The starting design is a 92-residue minibinder that lays two helices against a helical face of its target, a four helix bundle protein from an Acidobacteriota bacterium.

Target sequence: MSESIVLTKAIKFALRIVALYRYLTDEKKEFVMSKQILLSGAFIAKHVNAALHARSREAFASEMYVALQKALETQLWLLLLNEAKFISNEQHQSMKDDCVEMIKLTSSISKTSHQNE

Starting design: ESEEAKKARRLSKLLEETYEFANSKSGAIKEKAQDFADEIFVLYVNLLAIAQKFKEAGGEGGGSEEDQELAEKLADEHDELVEEVEEFMKNN

This is the structural model for those sequences.
């Protein structure tokens, strides 16, 4: 149940990241940071999905840890895009709120996985 | 596992193969491979999203008619993109 909710949220965030990527490439003609945030932000969903199909508790924890690292990288890229003026303060805050939620969820699940060993 | 989820898994594998291919190349071939990788990933996210939506609809026969039409469009895009990317990597 809670794991399905995490995947659902990760997919919704990934869709927002894809939209941001298209905005950066199509409208702002930014091609360096946009590629990086696509790889980090949408990969959260890829690794959460992989964790839900893991064949061991250890593999599950490993995939969730990678998802957390991708979320932390995404937060950095959002900051840099805003500082470089490719996204507005409003766009940055909105995406950051979702990214922080992903950091909290992936961190919490990673901690719970270790405790239940 | 739904057909959409199976297609998403295929794209995830193709994405890894395309990145490996791009890393082994330079110039225009590398750039085109990287563009393909972006297309693969966007389609992967859309397929994963529709697959999750159908799973949440449960044993009710899937989503709305609009969702079924979107799934068919994504399946066609999947087949076309996979063929195009595999042909590109085979010939370069």
């Amino acid at each position: 149940m809670s794991e399905s909710i995490v995947l659902t949220k990760a997919i919704k965030f990934a869709l927002r990241i894809v939209a941001l990527y298209r905005y950066l490439t199509d409208e702002k003609k930014e091609f360096v940071m946009s590629k990086q945030i696509l790889l980090s932000g949408a990969f959260i969903a890829k690794h959460v999905n992989a964790a839900l199909h893991a064949r061991s508790r250890e593999a599950f924890a490993s995939e969730m840890y990678v998802a957390l690292q991708k979320a932390l990288e995404t937060q950095l890229w959002l900051l840099l895009l805003n500082e470089a003026k490719f996204i507005s303060n409003e766009q940055h805050q909105s995406m950051k709120d979702d990214c922080v939620e992903m950091i909290k969820l992936t961190s919490s699940i990673s901690k719970t996985s270790h405790q239940n060993e | 596992e739904s057909e959409e989820a199976k297609k998403a898994r295929r794209l995830s594998k193709l994405l890894e193969e395309t990145y490996e291919f791009a890393n082994s190349k330079s110039g225009a071939i590398k750039e085109k491979a990287q563009d393909f990788a972006d297309e693969i990933f966007v389609l992967y996210v859309n397929l994963l999203a529709i697959a999750q939506k159908f799973k949440e609809a449960g044993g009710e026969g899937g989503g709305s008619e609009e969702d079924q039409e979107l799934a068919e469009k994504l399946a066609d895009e999947h087949d076309e993109l996979v063929e195009e990317v595999e042909e590109f990597m085979k010939n370069n």

Binder helix 2 supplies most of the interface. Its F41, V42, V45, L48 and A49 cover a nonpolar patch formed by target I11, A14, L15, V18, L38, A42 and F43. Polar contacts flank the patch: binder D38 engages target Y21 and K35, while binder Q52 and E56 hydrogen-bond to target T8. From helix 1, binder L15 and Y19 rest on target F43 and L39, respectively. Target K46 meets both helices, forming a salt bridge with binder E16 and packing against binder Y44.

Each round mutates the incumbent, the best design so far, and is compared with it. Every structure, gain, loss and neutral result here is a computational estimate, not a measurement.

## Round 1: L48→P and A49→I

Together, L48→P and A49→I in helix 2 are computed to be unfavorable. The original side chains touch target I11 and L15, respectively, and the variant has no reliable pose. Proline tends to disrupt helices and isoleucine needs more room than alanine, so either could be responsible.

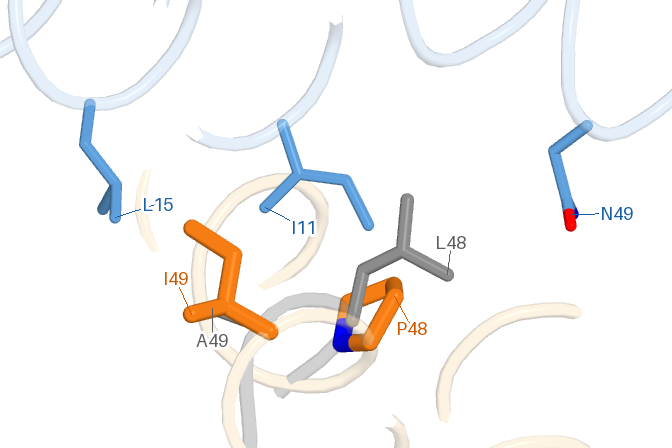
L48→P and A49→I overlaid on the earlier pose near target I11, L15 and N49, with old side chains gray, new ones orange and target residues blue. Throughout, dashed lines are the polar contacts of just the one model drawn; the text goes by what most predictions agree on, which may be fewer bonds.

## Round 2: E16→Q and L48→S

With E16→Q in helix 1 and L48→S in helix 2, predicted binding is reduced. Glutamine lacks the charge that pairs with target K46, and serine offers little nonpolar surface to target I11. Both are plausible costs, though the variant cannot be placed with confidence.

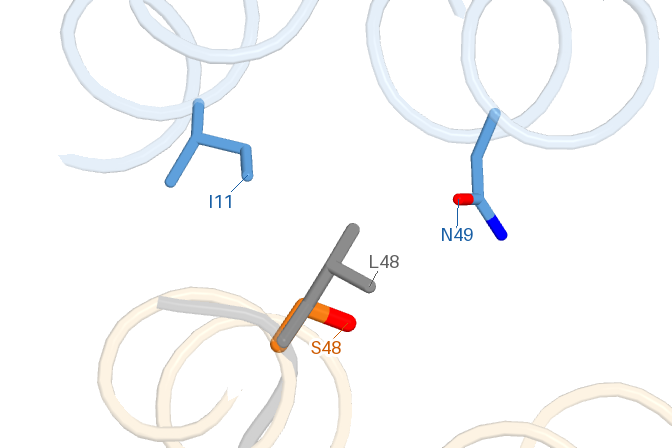
L48→S overlaid on the earlier pose, beside target I11 and N49.

## Round 3: Q34→L and A49→V

The helix 2 pair Q34→L and A49→V scores below the incumbent, which is still the starting design. Binder Q34 has no persistent target contact, whereas A49 sits against target L15. Valine may crowd that spot, but the pose is uncertain and the two effects cannot be separated.

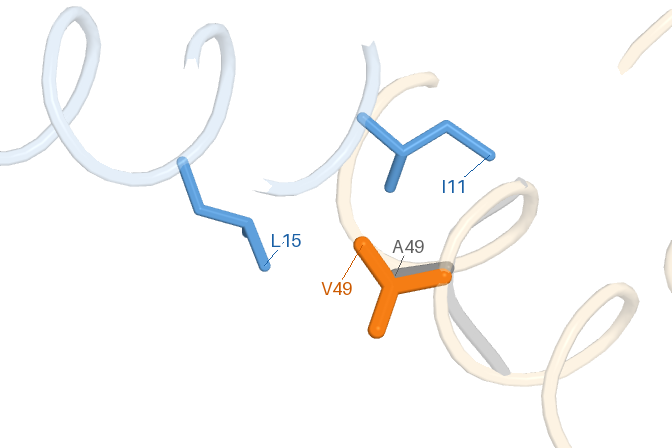
A49→V overlaid on the earlier pose, with target I11 and L15.

## Round 4: Y19→F

Predicted binding is much stronger with Y19→F, and this variant becomes the incumbent. The helix 1 ring keeps its contact with target L39 and now reaches target F43, which binder L15 releases. Binder S12 gains a hydrogen bond to target K46, and binder V42 meets target L38. Only a hydroxyl is removed, suggesting that this hydrophobic surface prefers a wholly nonpolar ring.

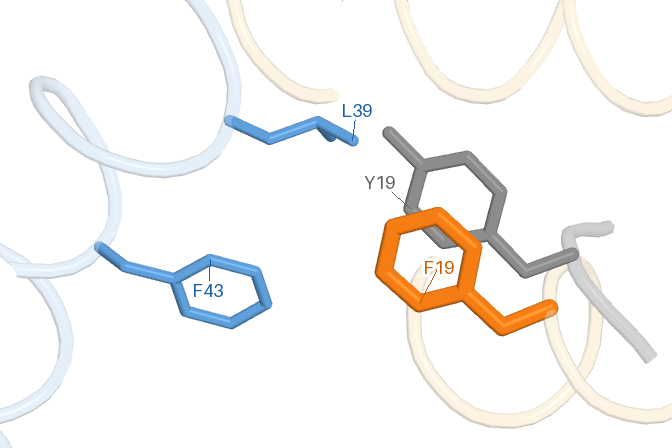
Y19→F with target L39 and F43.

## Round 5: S12→R

S12→R in helix 1 is computed to be unfavorable. Serine hydrogen-bonds to target K46, while arginine bonds to target N49 in a different binding pose. A long, positive side chain may be hard to accommodate beside the lysine.

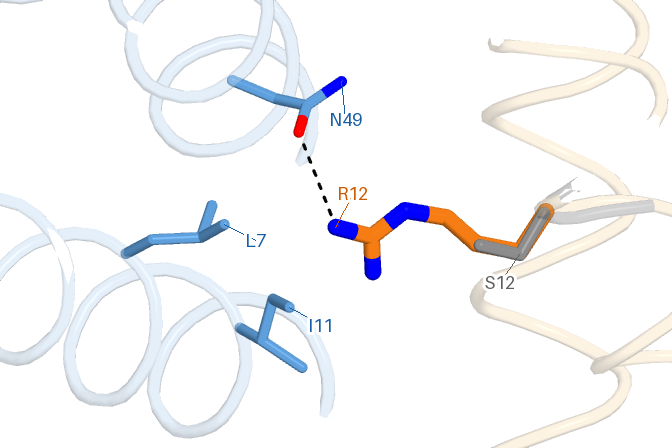
S12→R with target L7, I11 and N49, the old binder overlaid on the new pose.

## Round 6: E39→M and L48→Q

Combining E39→M and L48→Q in helix 2 makes predicted binding much weaker. In the incumbent, E39 has no regular partner, while L48 lies against target I11 and N49. Placing a polar amide by the isoleucine is the likelier problem, although there is no dependable pose to check.

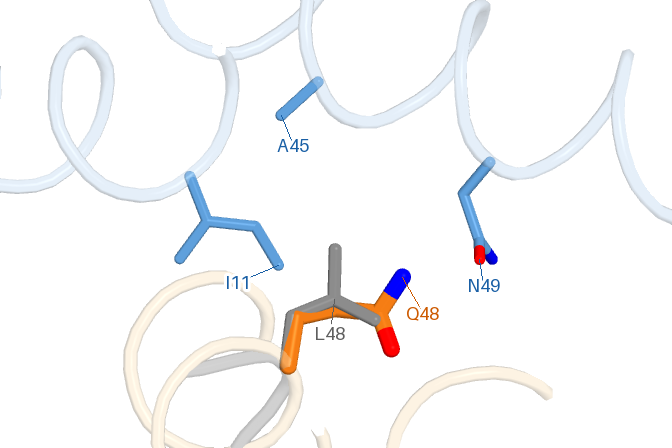
L48→Q overlaid on the earlier pose, near target I11, A45 and N49.

## Round 7: F19→H and L48→M

The variant carrying F19→H and L48→M scores far below the incumbent. Histidine puts a polar ring where phenylalanine covers target L39 and F43, and flexible methionine replaces the branched leucine beside target I11 and N49. Either could loosen the packing, but the new contacts are unresolved.

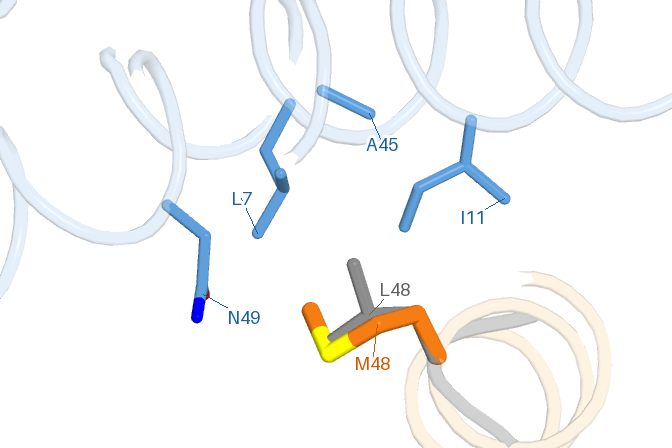
L48→M overlaid on the earlier pose, with target L7, I11, A45 and N49.

## Round 8: E39→D and Q52→E

Predicted binding is greatly reduced by E39→D with Q52→E, both in helix 2. Binder E39 makes no lasting contact, but Q52 hydrogen-bonds to target T8 and leans on target I11. Glutamate loses the amide's hydrogen-bond donor and brings charge near a nonpolar residue. This may explain the result, though no trustworthy pose emerges and the aspartate could contribute.

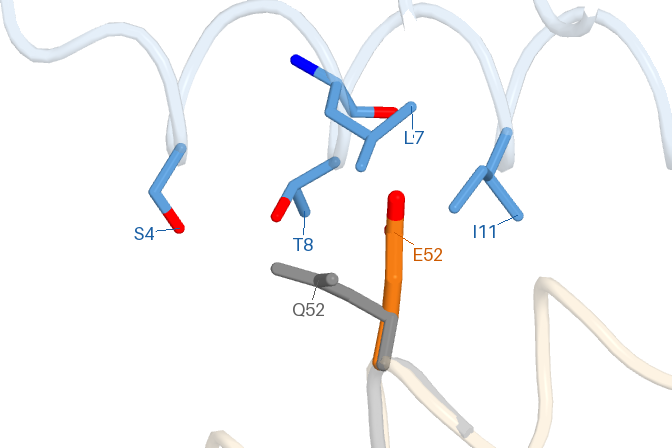
Q52→E overlaid on the earlier pose, near target S4, L7, T8 and I11.

## Round 9: D38→Y and F41→Q

D38→Y and F41→Q in helix 2 are computed to be favorable, and both join F19 in the incumbent. Binder position 38 gives up a hydrogen bond to target Y21 and a salt bridge to target K35, and instead packs across target K35, L38 and L39. Binder Q41 retains target A42 and F43, trading target L39 and K46 for L38.

Elsewhere, target F43 passes from binder F19 back to binder L15, and the polar links from binder S12 to target K46 and binder D35 to target K35 disappear. Broader packing at position 38 may outweigh these losses, but neither mutation is tested alone.

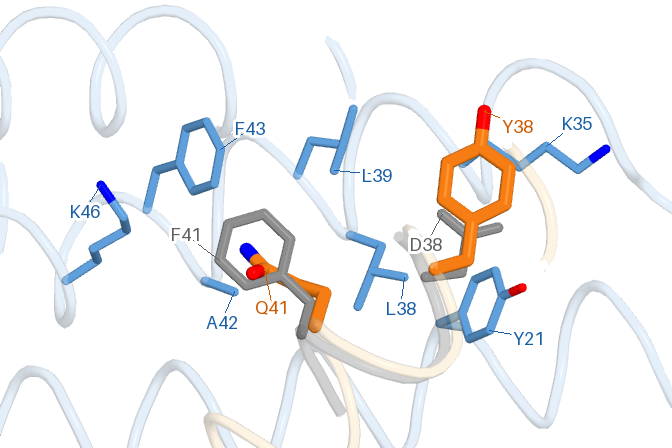
D38→Y and F41→Q with target Y21, K35, L38, L39, A42, F43 and K46.

## Round 10: E16→Q and V45→L

With E16→Q and V45→L, predicted binding is much weaker. Binder position 16 loses its salt bridge to target K46. In helix 2, V45 touches target A14, L15, V18 and A42, whereas leucine keeps only the first two. Binder Y38, Q41 and V42 also lose packing, although Q52 gains a hydrogen bond to target S4. The larger leucine may wedge the helices apart, compounding the lost charge pair.

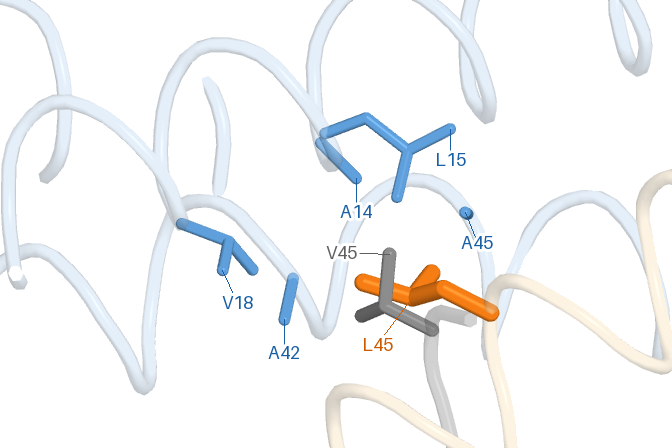
V45→L among target A14, L15, V18, A42 and A45.

## Round 11: Y38→M and Q41→M

Predicted binding is improved by Y38→M and Q41→M, and both are carried forward. These helix 2 positions keep their partners: target K35, L38 and L39 for binder M38, and target L38, A42 and F43 for binder M41. The salt bridge from binder D35 to target K35 returns. Flexible, nonpolar methionines may fit the same surface more closely, though the contacts alone do not establish this.

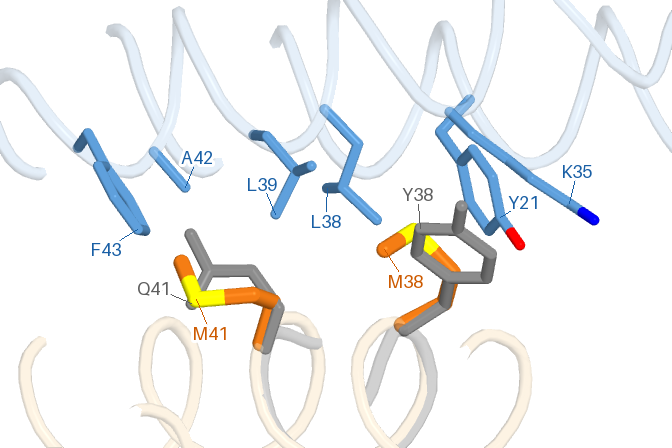
Y38→M and Q41→M with target Y21, K35, L38, L39, A42 and F43.

## Round 12: S12→W and A49→L

S12→W with A49→L is computed to be strongly unfavorable. Serine only grazes target K46, while tryptophan packs against it and target F43. Leucine adds target I11 to alanine's contact with target L15. However, binder L15 loses target F43, and binder V42 loses target Y21 and L38. The added bulk seems to make contacts at the expense of existing packing.

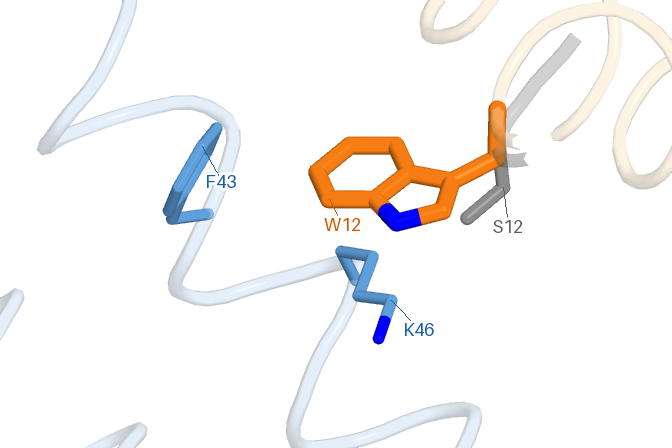
S12→W beside target F43 and K46.

## Round 13: M41→I and A49→L

Pairing M41→I with A49→L gives a design that scores far below the incumbent. The pose shifts. Position 41, formerly settled on target L38, A42 and F43, only brushes target I11, A14, A42 and A45. Position 49 leaves target L15 for glancing contact with target K35 and L39. Binder M38, V42 and L48 lose contacts too, suggesting that helix 2 no longer seats well.

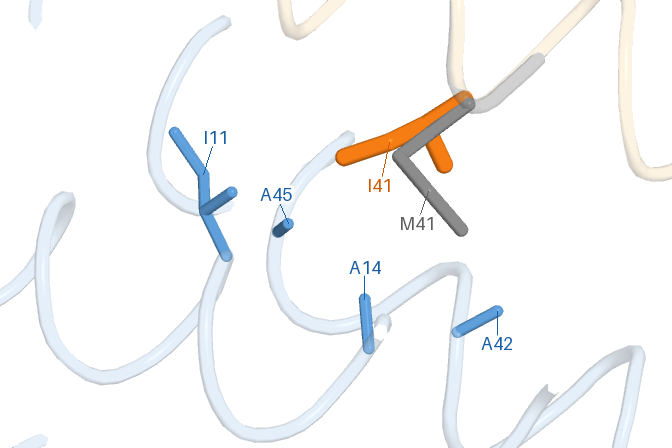
M41→I with target I11, A14, A42 and A45, the old binder overlaid on the new pose.

## Round 14: Y44→L and A49→D

Y44→L and A49→D in helix 2 leave predicted binding sharply reduced. The binder adopts another pose, with position 44 moving from target K46 to V18, and position 49 leaving target L15 for a salt bridge with target K35. The cost of burying a charge against leucine could drive this rearrangement, though losing the tyrosine may also matter.

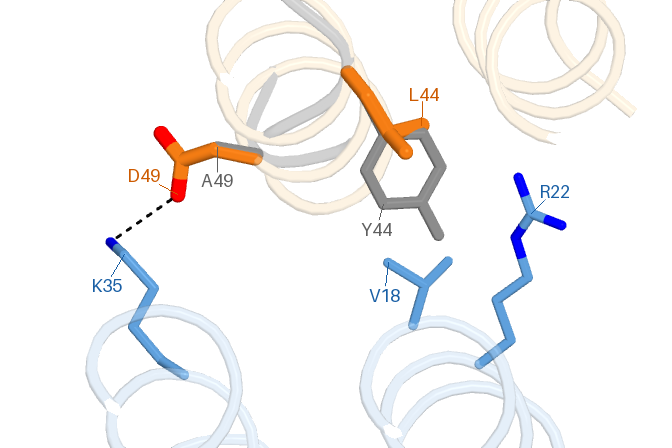
Y44→L and A49→D with target V18, R22 and K35, the old binder overlaid on the new pose.

## Round 15: L48→H

On its own, L48→H is computed to be highly unfavorable. Histidine still touches target I11 but loses target N49, while binder F19 picks up target F43. These modest contact changes hardly explain so large an effect. A flat, polar ring is probably a poor substitute for leucine against target I11.

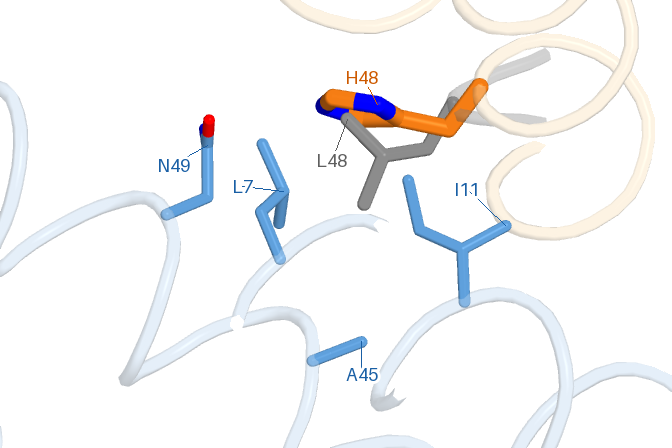
L48→H with target L7, I11, A45 and N49.

## Round 16: S12→E

Predicted binding is essentially unchanged by S12→E, so the incumbent stays. Glutamate packs against target K46, which serine only skims, but forms no salt bridge. Binder L48 exchanges target N49 for A45. This helix 1 site appears to tolerate a negative charge without profiting from it.

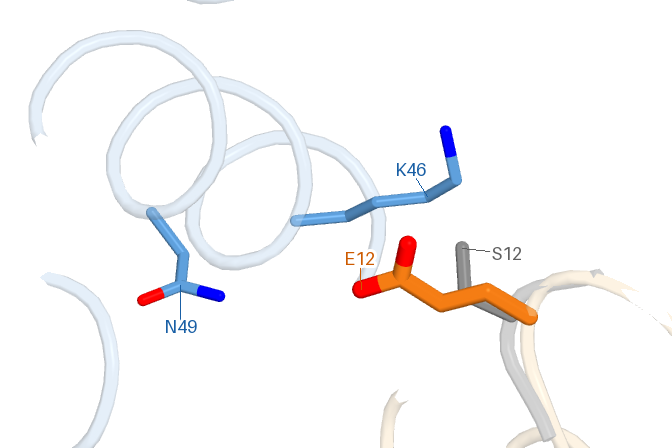
S12→E near target K46 and N49.

## The resulting design

The best design overall comes from round 11 and differs from the start by Y19→F, D38→M and F41→M. Its predicted binding is much stronger than the starting design's, and its interface is modelled with confidence.

Final sequence: ESEEAKKARRLSKLLEETFEFANSKSGAIKEKAQDFAMEIMVLYVNLLAIAQKFKEAGGEGGGSEEDQELAEKLADEHDELVEEVEEFMKNN

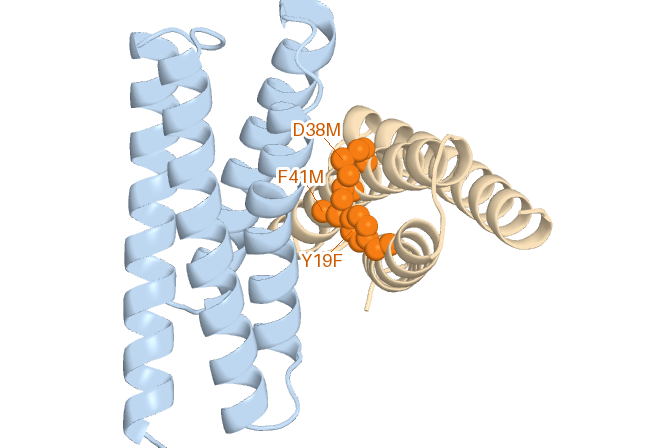
The whole final complex, with the target pale blue, the binder pale orange and side chains that differ from the start as orange spheres.

The predictions favor a closely fitted nonpolar stripe along binder helix 2. Methionines at 38 and 41 cover the surface around target L38, L39, A42 and F43. Valines at 42 and 45 meet target V18, leucine at 48 meets target I11, and a small alanine at 49 faces target L15. On helix 1, binder L15 covers target F43, and phenylalanine at 19, against target L39, provides the only gain traced to a single mutation.

Around this stripe, the favored design keeps polar partners: acidic E16 and D35 for target K46 and K35, and hydrogen-bonding Q52 and E56 for target T8. Binder Y44 adds aromatic packing on target K46.

The predictions argue most directly against histidine at binder position 48 and arginine at 12. They also disfavor variants with other replacements at 48, larger or charged residues at 49, leucine at 44 or 45, isoleucine at 41, histidine at 19, glutamine at 16 or glutamate at 52. Those warnings are less certain, because each comes from paired mutations.